A surface that mixes aliphatic side chains with polar and charged ones poses a double problem: a binder must cover the hydrocarbon while leaving the polar groups either paired or in water. The largely helical site considered here belongs to a SinR family protein from the Patescibacteria group, and the binder is a nanobody. Every structure and outcome below is computed, and none is measured.

The target sequence is: MKTYLISYDLIKPETSPEYTRLINLIKTAKFWAKPLESVWLIKSPLGSMEILNQLRTAMDSNDKILVIEITNNWASLNLPQQVTEWMKQGL

The starting nanobody is: QVQLQESGGGLVQPGGSLRLSCAASGSTSDISSMGWYRQPPGKQREWVATINIYGNAVYADSVKGRFAISRDNAKNTVYLQMNDLKPEDTAVYYCNAANLNSISWGQGTQVTVSS

A model of the two together, with the target as the first chain:
Amino acid sequence: MKTYLISYDLIKPETSPEYTRLINLIKTAKFWAKPLESVWLIKSPLGSMEILNQLRTAMDSNDKILVIEITNNWASLNLPQQVTEWMKQGL
Amino acid sequence: QVQLQESGGGLVQPGGSLRLSCAASGSTSDISSMGWYRQPPGKQREWVATINIYGNAVYADSVKGRFAISRDNAKNTVYLQMNDLKPEDTAVYYCNAANLNSISWGQGTQVTVSS
């Protein structure tokens, strides 16, 4: 299992069907957390390119996305405690 | 587990067309995407196309404009329409069914483009 940070910039508004589809796809990960408005953490055995190819099906050509594997060297300020506990247990 | 069965491969001349099919069975309720990869002779497996449950598709640059992926959600079947085939499209084509937690693979179907 690898831990990934997913961050995106979407052109369309958050109420659009494309945004809803992207959120629904991310939530199919068995383990996920949402530290910031446009940032998710997931656990997955998949490589970053396969994760990207699945997620980009819910995105427009002008949208931006980053999928990056992260390690246990992190710090935070004012994140929800549920998120920091998720990171402590999973990283 | 999801079981996948590809069909529709074969021998075709350059410029020709083929349509591949892949039927998924078993534990299909968790499938969020289906897609195609290919393995050219002596090369690593490479991504071709992916389609999600909403019917939205993305393609590798090498096949964009020539290949079209579609799916029939009621049948859990994905199709790959391959037009304007070139010798470099010769490969074993593998279907997959995936979500963010796992990928299931078919056994592959051979496509050979030869003059």

Numbering is sequential along each chain and follows no antibody scheme. All substitutions are in the binder, and each step is judged against the template, the best design so far.

At the outset, CDR3 residue L100 lies against target I26, A29, I51 and Q54, with a backbone hydrogen bond to target S44. CDR2 gathers around target T57 and R21. In the framework, Y37 hydrogen-bonds to target E50, and W47 covers target N53 and R56.

The first step, Y54->L with N101->H, is computed to be unfavorable. Leucine still meets target R21, but binder N56 loses its hydrogen bond to that arginine. Histidine rests against target M1, K30 and F31 without the asparagine's bonds to the backbone of target T28 and K30. The new packing may not repay the lost polar pairing.

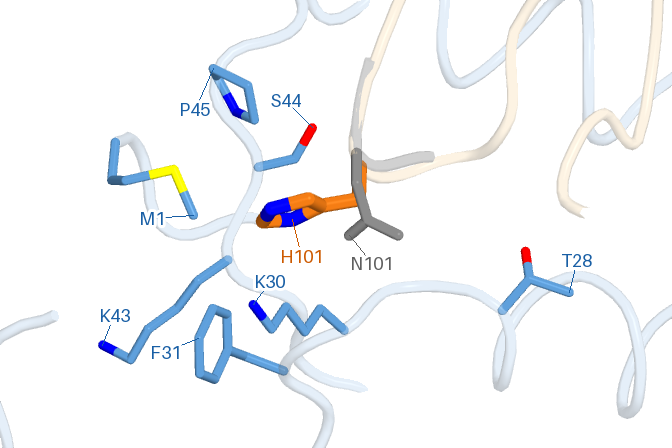
N101->H beside target M1, T28, K30 and F31, with the old side chain gray, the new one orange and the target's residues blue. These views use one predicted model apiece and draw its polar contacts as dashes; a bond that most other predictions lack is treated as absent in the text.

N52->D with I103->L comes out ahead in the prediction. Residue 52 stays against target T57 but loses its hydrogen bond, while residue 103 remains on target L46 and E50. Binder N56 trades its bond to target R21 for contact with target T57, Y37 loses its bond to target E50, and L100 leaves target I51. These contacts do not explain the gain, although a carboxylate near target R21 may help electrostatically. Both substitutions enter the template.

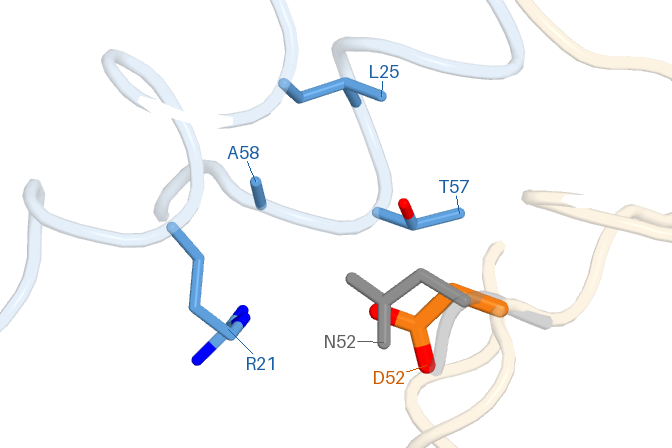
N52->D near target R21 and T57.

D52->S with L100->N falls far behind in the prediction. No reliable binding mode emerges, so the new contacts are unknown. The step removes a charge beside target T57 and puts an amide where leucine meets target I26 and A29; either could be costly.

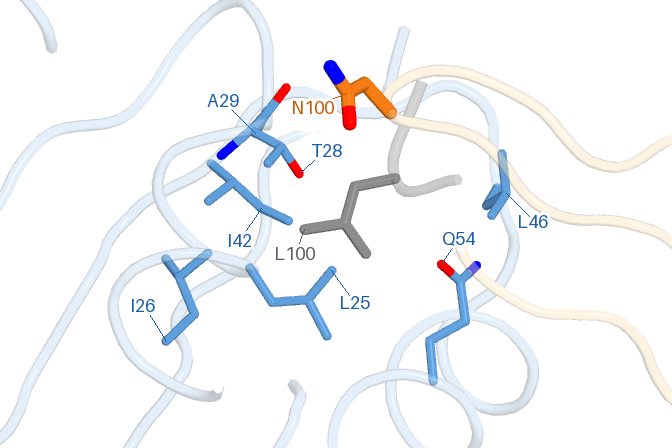
L100->N laid onto the template's pose, near target I26, A29 and Q54.

D52->E with N56->G is computed to be strongly unfavorable. Both original residues lean on target T57, and the variant cannot be placed with confidence. A longer acid may fit poorly there, while glycine gives up a side chain and may loosen CDR2.

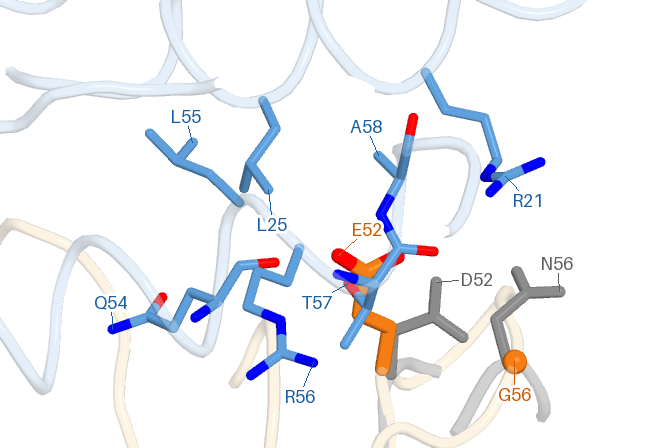
D52->E and N56->G laid onto the template's pose, near target R21 and T57.

Combining S33->I with D52->E comes out far behind in the prediction. In CDR1, isoleucine presses on target Q54, which serine only grazes, and binder S32 and the L100 backbone gain hydrogen bonds to that glutamine. Glutamate keeps contact with target T57, but binder T50 and N56 lose it, and Y54 leaves target R21. Disruption of CDR2 appears to outweigh the gains.

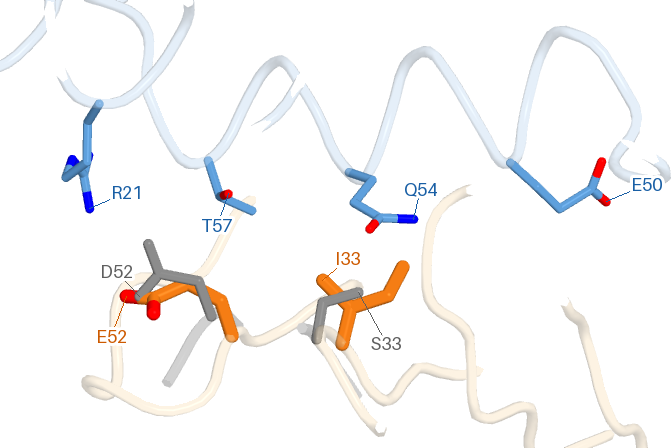
S33->I and D52->E with target R21, Q54 and T57.

S32->R with L100->T is computed to be highly unfavorable, and the complex has no dependable geometry. S32 only brushes target L25 and Q54, so it has little contact to lose. Arginine may be too bulky there, or threonine too short and polar to replace leucine against target I26 and A29.

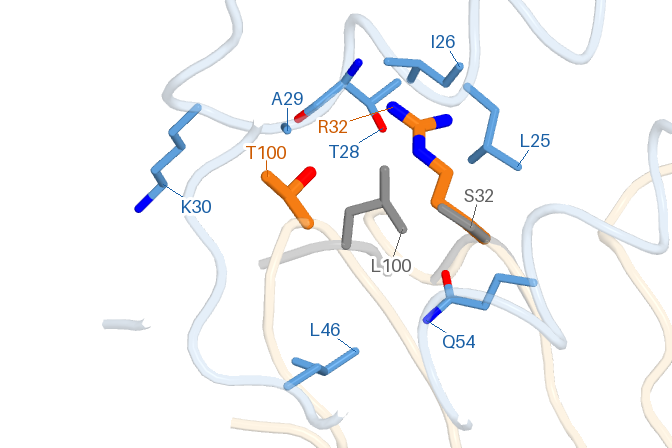
S32->R and L100->T laid onto the template's pose, near target L25, I26 and A29.

A98->M with L103->I is computed to be favorable. Alanine scarcely reaches target Q54, whereas methionine lies along both target E50 and Q54, whose methylene groups can accommodate a flexible nonpolar neighbor. The restored isoleucine keeps target L46 but gives up target E50. Binder Y37 now touches and hydrogen-bonds to that glutamate, and L100 regains target I51. Fuller packing plausibly explains the gain, and the pair is carried forward.

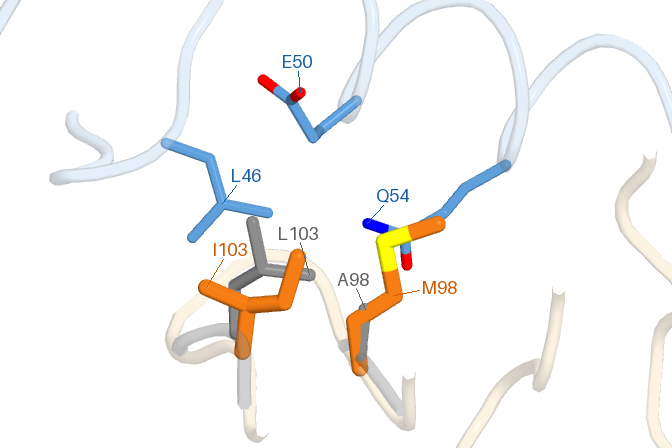
A98->M and L103->I with target L46, E50 and Q54.

With D52->Y and I103->M, the design comes out far behind in the prediction. The binder shifts: tyrosine leaves target T57 to bond with the backbone of target Q82 and W86, and methionine meets target P80 instead of L46. Framework contacts with target E50 and N53 disappear, and the new ones apparently fail to compensate.

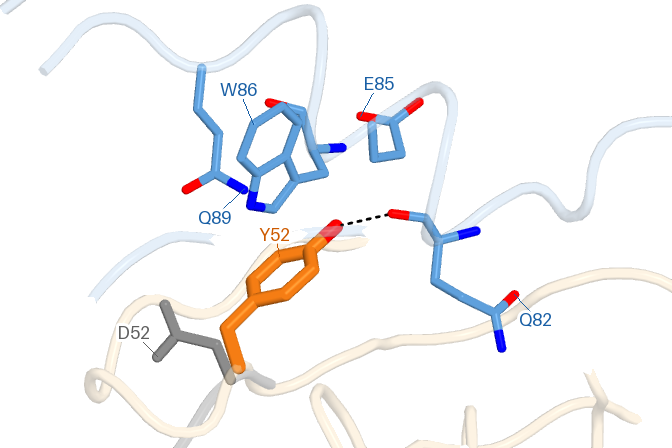
D52->Y near target Q82, W86 and Q89, with the old binder laid onto the new pose.

T50->K with D52->S is computed to be strongly unfavorable. The template's residues touch target N53 and T57, respectively, but the variant finds no convincing position. Adding a cation while removing an anion may suit the neighborhood of target R21 and R56 poorly.

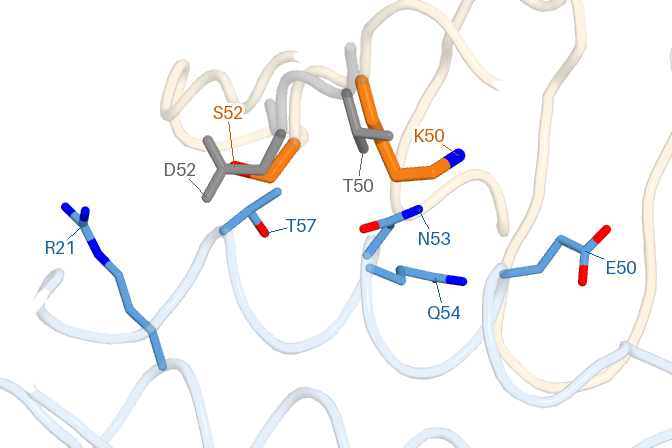
T50->K and D52->S with target R21, N53 and T57.

The prediction puts N56->S with L100->D far behind, and leaves the binder's placement uncertain. Serine shortens a side chain that touches target T57. The likelier burden is aspartate, which would have to shed water to sit among target I26, A29 and I51.

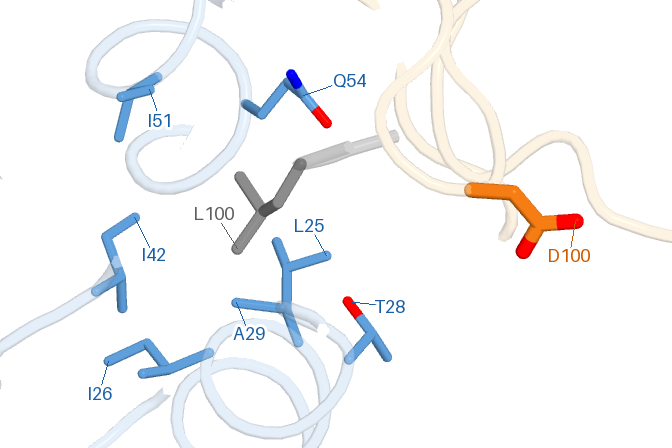
L100->D laid onto the template's pose, near target I26, A29 and I51.

T50->P with L100->I is computed to be unfavorable. Proline keeps target N53 and adds target T57. Isoleucine preserves the backbone bond to target S44 and adds one to Q54, but its side chain meets target L25 and A29, leaving I26 and I51. Despite further hydrogen bonds from binder S32 and Y37, branching at the beta carbon may fit less well, or proline may strain its strand.

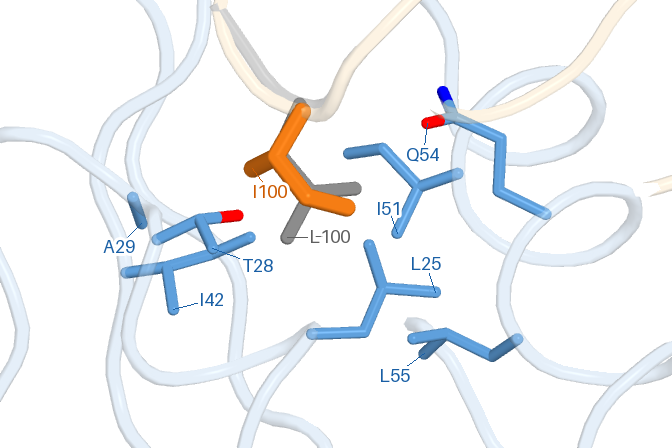
L100->I among target L25, A29, I51 and Q54.

L100->E with S102->W lands far behind in the prediction, with no trustworthy arrangement of the complex. Glutamate brings charge to leucine's nonpolar surroundings, and tryptophan adds a large ring where serine just skims target L46. Either could obstruct binding.

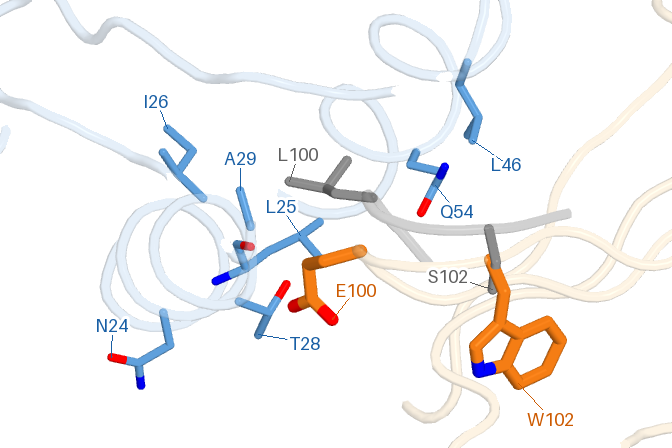
L100->E and S102->W laid onto the template's pose, near target I26, A29 and L46.

S33->L with I51->L is computed to be highly unfavorable and gives no settled binding mode. Binder S33 hardly touches target Q54, and binder I51 has no steady target contact, so lost contacts do not explain the result. Crowding at position 33 or altered support for CDR2 is possible.

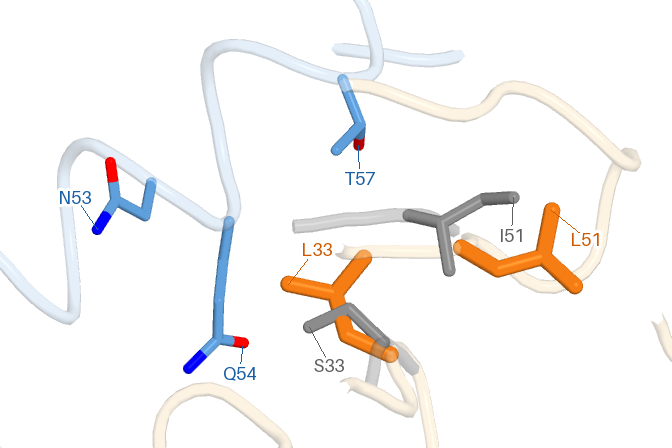
S33->L and I51->L with target N53, Q54 and T57.

S33->G with N99->S comes out behind in the prediction. Residue 99 keeps its backbone bond to target Q54, while glycine loses the faint contact there. Binder S32 gains a bond to that glutamine, but M98 leaves target E50 and binder K64 approaches the like charge of target R56. The cost may therefore be indirect.

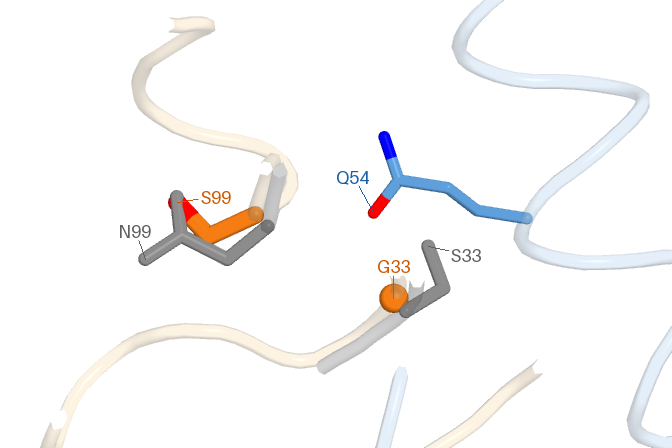
S33->G and N99->S beside target Q54.

S33->A with L100->S is computed to be strongly unfavorable, and no reliable complex results. Alanine removes only a hydroxyl near target Q54, whereas serine removes most of the hydrocarbon facing target I26, A29 and I51, probably the larger loss.

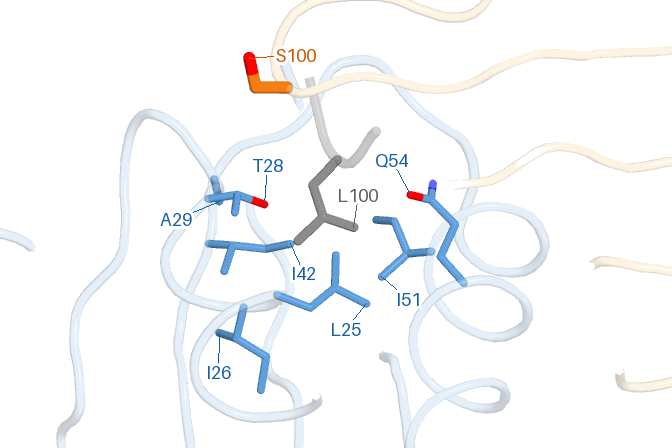
L100->S laid onto the template's pose, near target I26, A29 and I51.

S32->L with S33->A comes out ahead in the prediction. Marginal CDR1 contacts become definite ones, with leucine against target T28 and alanine against target Q54. Binder D52 also gains a hydrogen bond to target T57, and I103 recovers target E50. Leucine plausibly covers the threonine's methyl group while alanine fits without crowding. Both join the template, which further implicates L100->S in the preceding step.

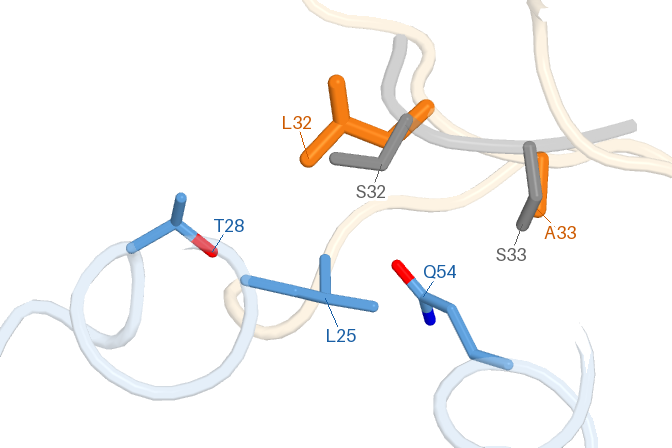
S32->L and S33->A with target L25, T28 and Q54.

L32->S with M98->A is computed to be unfavorable. Serine gives up target T28, and alanine only grazes target E50 and Q54, where methionine covers both along with target L46. Binder Y37 loses its packing against target E50, and D52 its bond to target T57. The larger side chains appear useful as a pair, although their shares are unresolved.

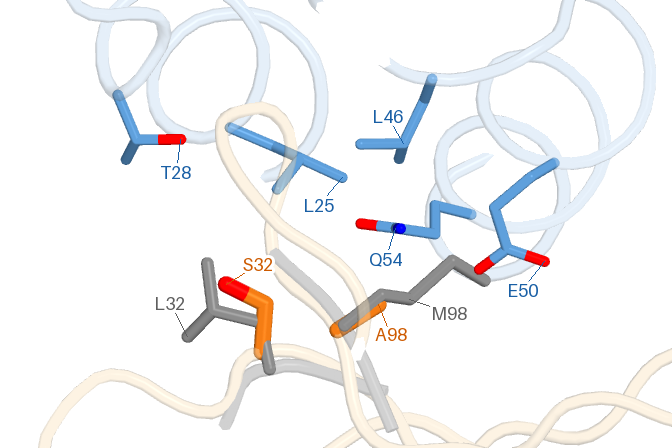
L32->S and M98->A with target T28, L46, E50 and Q54.

The best design carries S32->L, S33->A, N52->D and A98->M. It comes out far ahead of the start in the prediction, with a confidently modelled interface that includes a salt bridge from D52 to target R21.

Its sequence is: QVQLQESGGGLVQPGGSLRLSCAASGSTSDILAMGWYRQPPGKQREWVATIDIYGNAVYADSVKGRFAISRDNAKNTVYLQMNDLKPEDTAVYYCNAMNLNSISWGQGTQVTVSS

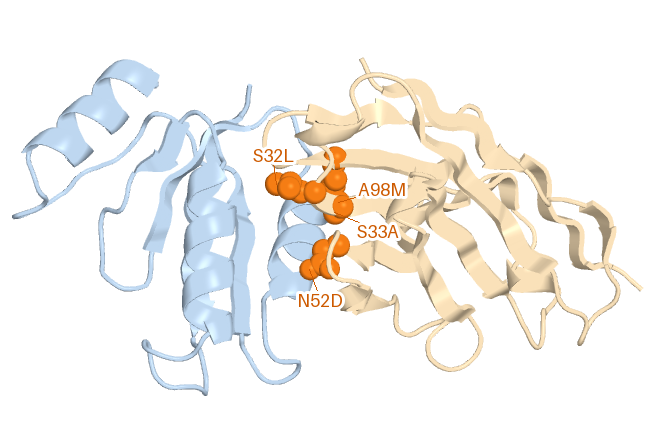
The final complex, with the target pale blue, the binder pale orange and the side chains that differ from the start as orange spheres.

The predictions favor a binder with leucine at 100, facing target I26, A29 and I51. Around it they favor nonpolar packing: methionine at 98 and isoleucine at 103 over target L46 and E50, leucine at 32 on target T28, and a small alanine at 33 on target Q54. Polar recognition comes from aspartate at 52 with target R21 and T57, Y37 with target E50, and N101 with the target backbone, while W47 and V58 cover target R56.

Designs with polar or charged residues at 100, bulky ones at 33, or serine, glutamate or tyrosine at 52 all fall far behind in the prediction. Because the substitutions come in pairs, these preferences are inferred from recurring patterns.